# Fitting a minibinder to an MqsA family antitoxin

Our target is an MqsA family antitoxin from a type II toxin-antitoxin system in Methanothrix, possibly just one domain of the protein. The site we are looking at spans several strands, an adjoining helical surface and a loop cysteine.

Here is the target: MSSVAHDCCCKIGKMREGRHDFMARIEDEIIVIKDVTVLICDTCGEIEYTLEVSREIDRIRKEFLAGRLRARPLAAKEVVFKPQRADSIA

And here is our 70-residue starting binder: SDFDVKAERTKGNNTFRFFRLADKVLVRVDGSNTVQEIRANDEPVPVKTKDGPVTFTPEELREIRAEVLS

Predicted starting complex, target first:
Amino acid sequence: MSSVAHDCCCKIGKMREGRHDFMARIEDEIIVIKDVTVLICDTCGEIEYTLEVSREIDRIRKEFLAGRLRARPLAAKEVVFKPQRADSIA
Amino acid sequence: SDFDVKAERTKGNNTFRFFRLADKVLVRVDGSNTVQEIRANDEPVPVKTKDGPVTFTPEELREIRAEVLS
Repeated sequence: MSSVAHDCCCKIGKMREGRHDFMARIEDEIIVIKDVTVLICDTCGEIEYTLEVSREIDRIRKEFLAGRLRARPLAAKEVVFKPQRADSIA
Repeated sequence: SDFDVKAERTKGNNTFRFFRLADKVLVRVDGSNTVQEIRANDEPVPVKTKDGPVTFTPEELREIRAEVLS
């Protein structure tokens, strides 16, 4: 009962093994690593990674940067946030 | 480990090592086999330790993230 791996910082839930898609920006690209084994709090949804999983994600990042990663293309759109100025209505 | 530690902090009896993974900042507490993502936040952020959660203030997080992501 004293295992830190099972405790969540929320002090309510417990960490459980689960699956989660890791999404990150690498330079000007977006990478989605699907179905990563993670620890997830059953109450607040906080995500933790094992060291082994973290190393595998980093290996995938390195392969991507080296041009050796075989991945399925995804379509994405980028929009720059530009709020409308108040005086532009006049 | 192959991770390049970019920042380190000591709070109480715990050492916290921070490193970059892609566009994310992760923290490992010494002796832990897991890592937790540290996001920018306007409120204190807890990090799990053997002695219970230890919090980092928003100012501390800004400094750490600048060191790691620079």

Every structure and binding change you will hear about comes from computation, and none is measured. Each round mutates the best binder so far, which I call the template.

## 1. L21I+D23N+K48F

The model suggests that L21I+D23N+K48F leaves affinity far lower than before, with no reliable pose. In the template, L21 lies against target F22, I57 and D58, D23 hydrogen-bonds to the backbone of target R25, and K48 forms a salt bridge with target E48. Phenylalanine cannot make that bridge, but we cannot single out a culprit.

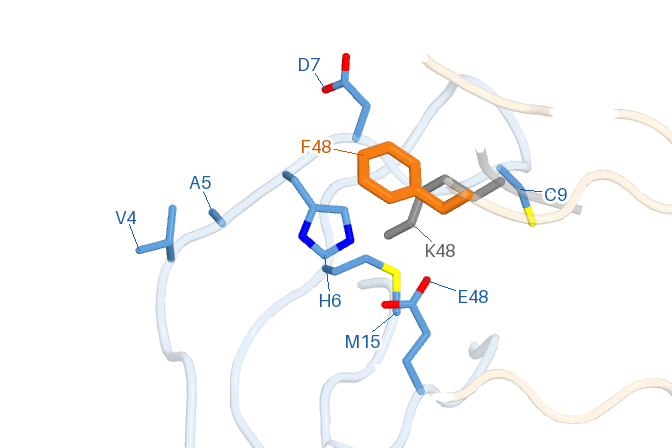
K48F near target H6, D7 and E48, with the old side chain gray, the new one orange and target residues blue. In every panel, a dashed line is a polar contact in that particular model; the discussion ignores those that don't recur across predictions.

## 2. T49L

After T49L, the binder is predicted to hold on more loosely than the template does. This loop threonine only brushes target V4, and leucine finds no lasting partner. Next door, binder K48 loses V4 and picks up target C9, so the effect may be indirect.

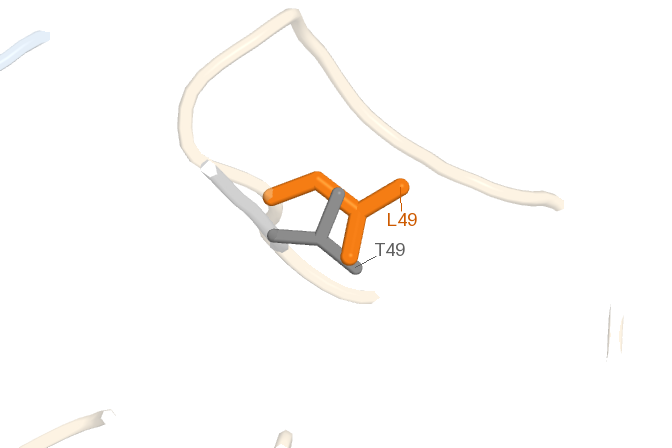
T49L, with no target residue close enough to draw.

## 3. E37R+P46M

Take E37R+P46M, and the computed verdict is strongly destabilizing for binding. Binder position 37 only grazes target E46 with either charge, and methionine keeps proline's contact with target C9. Binder K48 again trades target V4 for C9, but the contacts hardly explain so large a drop.

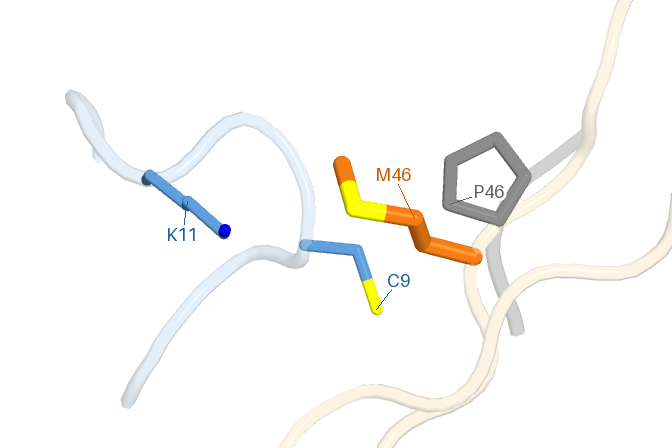
P46M beside target C9 and K11.

## 4. P53S

Basically, P53S pushes predicted binding downward. The proline, in a binder strand, rests against target C9 and K11, while serine scarcely reaches them. A small polar side chain probably replaces that nonpolar ring poorly. Binder K48 also shifts from target V4 and D7 toward H6 and C9.

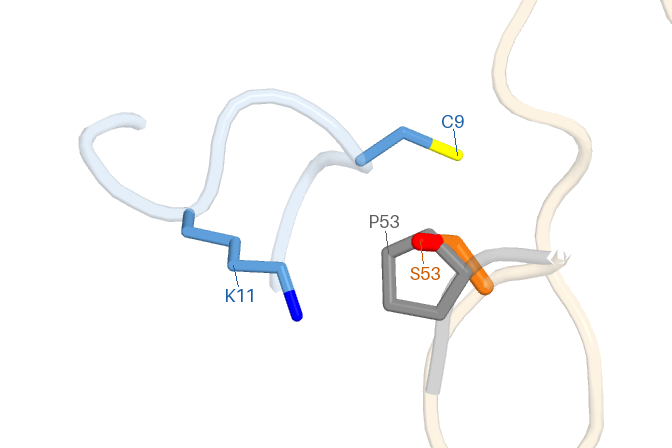
P53S beside target C9 and K11.

## 5. V35Y+P46Y

Our model has V35Y+P46Y leaving affinity lower than before. Binder strand position 35 keeps its backbone hydrogen bond with target Y49, but its side chain moves from Y49 to target L51, which binder R28 lets go. Binder Y46 still touches target C9. Despite new contacts nearby, the added bulk may be rearranging the fit.

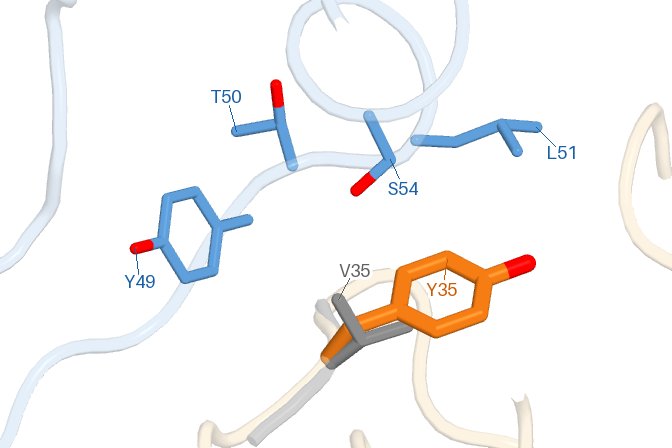
V35Y among target Y49, T50, L51 and S54.

## 6. L21F+A22D+N33L

With L21F+A22D+N33L, we expect a far looser grip than the template's, and no dependable pose emerges. Binder A22 normally touches the nonpolar target I26, plausibly a poor neighbor for aspartate. Binder L21's packing and N33's backbone bond with target L51 are also at stake, so the blame stays open.

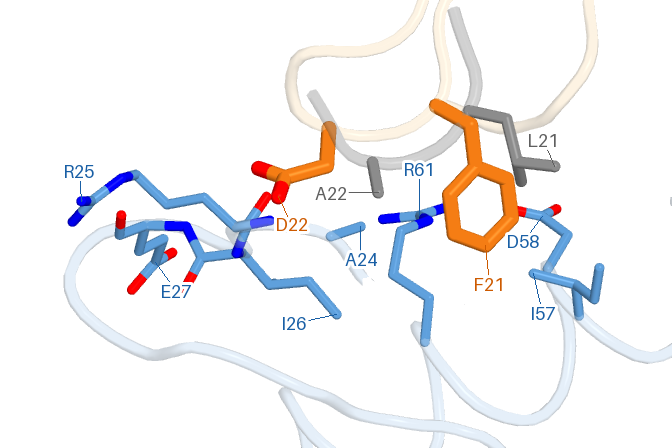
L21F and A22D laid onto the earlier pose, near target I26, I57, D58 and R61.

## 7. N33D

For N33D, the computed verdict is stabilizing for binding. This loop position keeps its backbone hydrogen bond with target L51. Its neighbor T34 gains a hydrogen bond to target E48, while binder D23 loses its backbone pairing with target R25. Aspartate may settle the loop, though its own contacts reveal no advantage. We carry N33D forward.

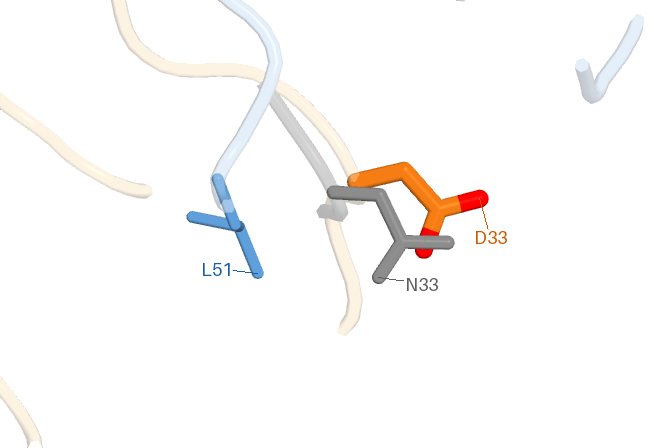
N33D beside target L51.

## 8. R28N

R28N pushes predicted binding steeply downward. The long arginine reaches from a binder strand to lie against target L51, which the shorter asparagine only skims. Binder T34 also loses its new bond to target E48. Those losses may matter in this particular template.

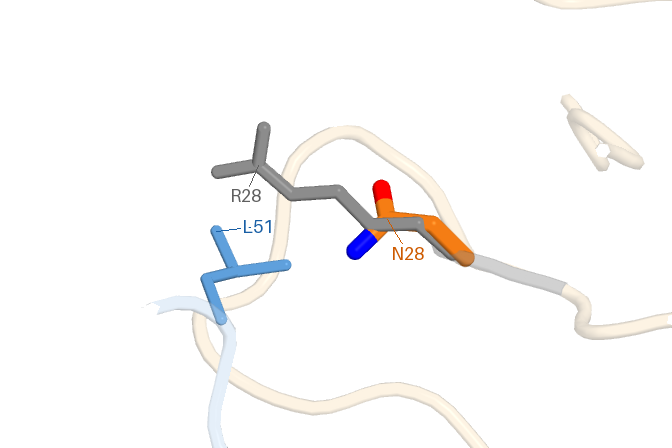
R28N near target L51.

## 9. D23N+D33L+E37D

The model puts affinity far lower after D23N+D33L+E37D, and finds no convincing pose. We remove negative charges from two binder loop residues, which hydrogen-bond to the backbone at target R25 and L51, and shorten a peripheral glutamate. D23N and leucine at 33 have each accompanied a lost pose before, but never alone.

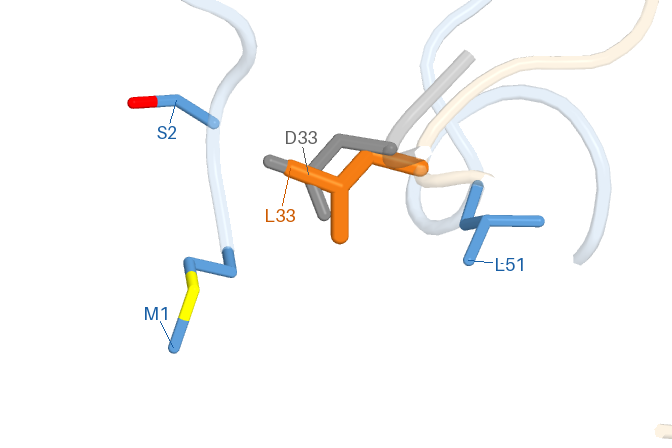
D33L near target M1, S2 and L51.

## 10. A22G+Q36G

After A22G+Q36G, the modelled hold is much looser than the template's. Binder A22 only grazes the target around I26, and Q36 around E46 and E48. Once both become glycine, binder L21 loses target D58, D23 loses target A24, and T34 loses target Y49, although other contacts appear. Extra backbone flexibility could be responsible.

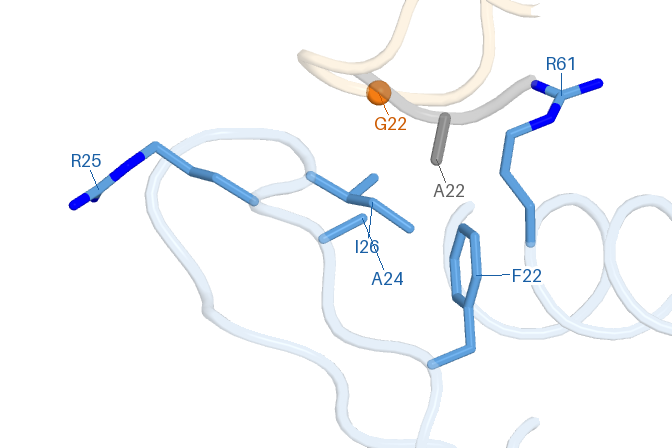
A22G near target A24, R25, I26 and R61.

## 11. V45L+K48R

Take V45L+K48R, and the prediction comes out stabilizing for binding. Both sit in one binder strand. Arginine keeps the salt bridge to target E48 and trades backbone bonds at target A5 and D7 for a hydrogen bond to H6 and packing against H6 and C9. Its broad charged tip may suit this spot. L45 just brushes target E46, while binder T34 and Q36 gain contact with target E48. We cannot divide the credit, and both mutations join the template.

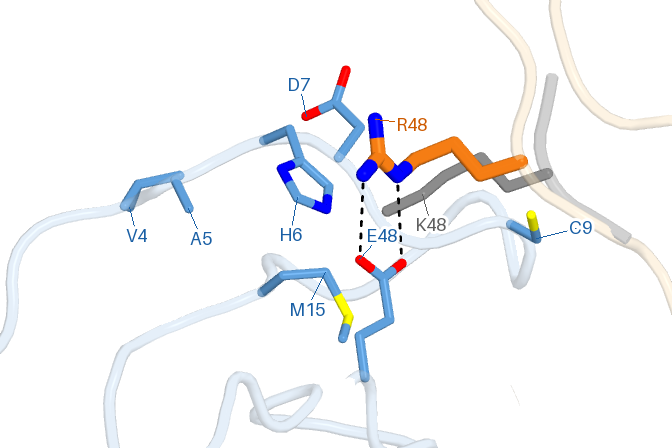
K48R among target H6, D7, C9 and E48.

## 12. D23L+R39I+L45K

Basically, D23L+R39I+L45K sends computed binding far downward, leaving no trustworthy pose. Leucine cannot offer D23's side-chain hydrogen bond to target R25, and isoleucine cannot replace R39's salt bridge with target E46. Either loss could contribute, as could the new charge at binder position 45.

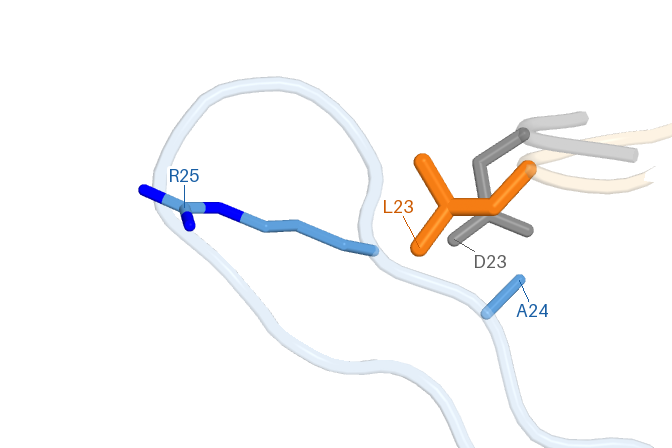
D23L beside target A24 and R25.

## 13. D2S+S32R+R48K

The model suggests that D2S+S32R+R48K leaves affinity much lower than before. Serine gives up binder D2's salt bridge to target R55. Lysine at 48 still pairs with target E48 but loses H6. Binder R32 adds another bridge to E48, so a new charge pair is no guarantee of an overall gain.

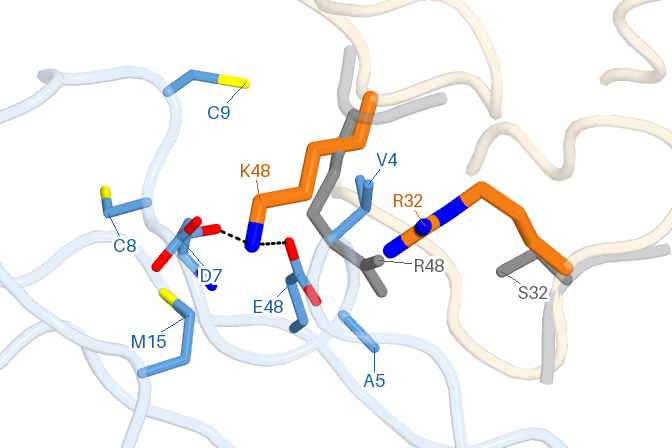
R48K and S32R near target D7, C8, C9 and E48.

## 14. L21F

After L21F, now on its own, the binder is expected to hold more loosely than the template does. The ring keeps target I57 and D58, gains F22 and R61, and loses S54. Binder D23 meanwhile slips off target A24. Leucine's shape apparently suits this spot beside the helix better, even though phenylalanine reaches further.

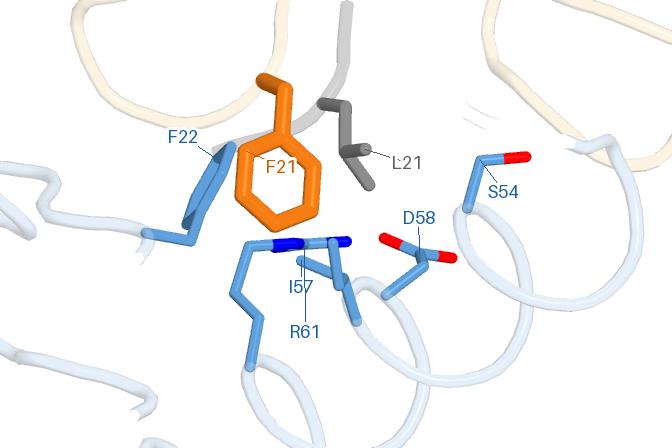
L21F among target F22, S54, I57, D58 and R61.

## 15. R28N

We return to R28N, and the computed verdict is neutral for binding, so the template stays. Contact with target L51 fades as in round 8, but no other contact changes. The template now includes V45L+K48R, which suggests that the cost of losing this arginine depends on the rest of the binder.

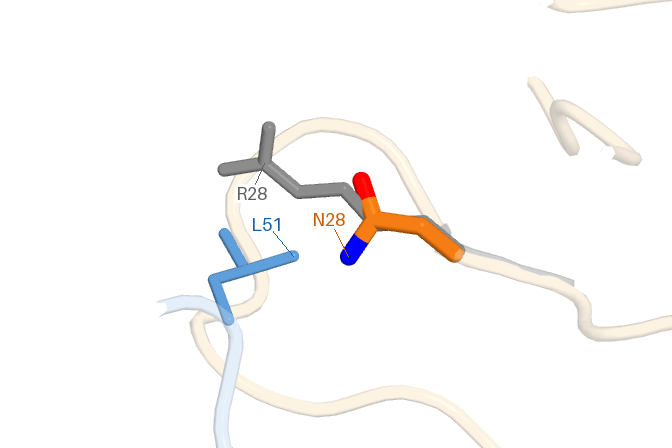
R28N near target L51.

## 16. F3L+L26M+R28N

F3L+L26M+R28N pushes predicted binding upward. In the binder's opening loop, leucine keeps phenylalanine's contacts with target S54 and R55. Strand residue 26, which only grazed S54, now lays a flexible methionine against target Y49, and N28 sits against target L51. Binder F19 gains target S54, L21 gains target F22, and D33 adds a bond to the target's L51 backbone.

These gains seem to outweigh losing binder D2's salt bridge and T34's links to target Y49 and, by hydrogen bond, E48. R28N alone was neutral, so F3L, L26M or the combination probably accounts for the improvement. We keep all three.

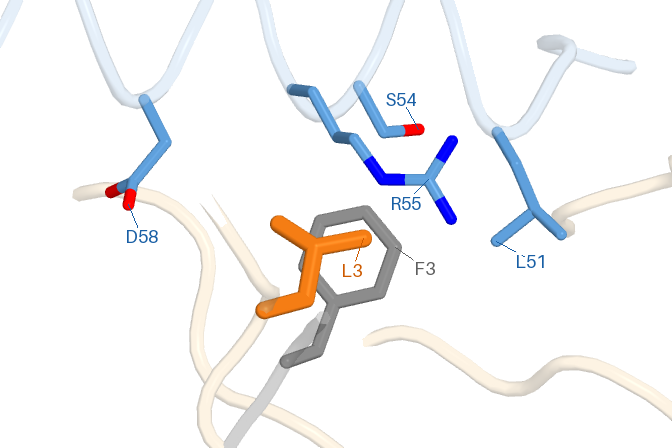
F3L near target L51, S54, R55 and D58.

## What the target asks for

Our best design carries F3L+L26M+R28N+N33D+V45L+K48R. Its modelled interface is confident, and its predicted binding is far better than the starting binder's.

Here is its sequence: SDLDVKAERTKGNNTFRFFRLADKVMVNVDGSDTVQEIRANDEPLPVRTKDGPVTFTPEELREIRAEVLS

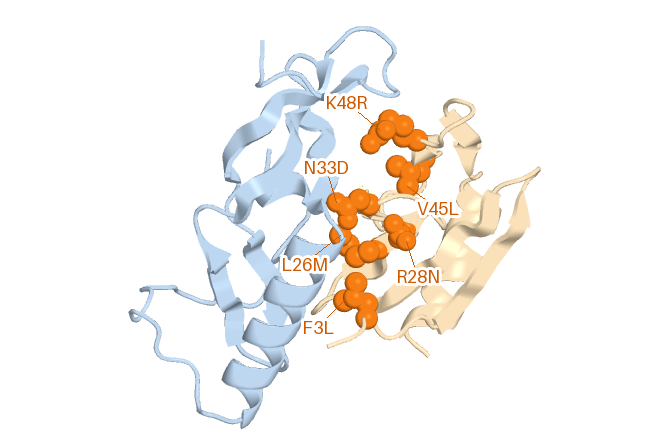
The final complex, with the target pale blue, the binder pale orange and the mutated side chains as orange spheres.

So what do the predictions favor? At the center, binder D33 and V35 pair backbones with target L51 and Y49, with aspartate preferred over asparagine at 33. Around them goes moderately sized nonpolar packing: binder V35 and M26 on target Y49, L3 and L21 along the helix, and P53 by target C9.

The favored designs also keep polar anchors, though none is tested alone: binder D23 on the backbone of target R25, R39 opposite target E46, and R48 between target H6 and E48.

The predictions argue against phenylalanine at binder position 21, leucine at 49 and serine at 53. More tentatively, they disfavor paired tyrosines at 35 and 46, paired glycines at 22 and 36, and stripping charge from the anchors. And as position 28 shows, a side chain's worth has to be judged in the template that carries it.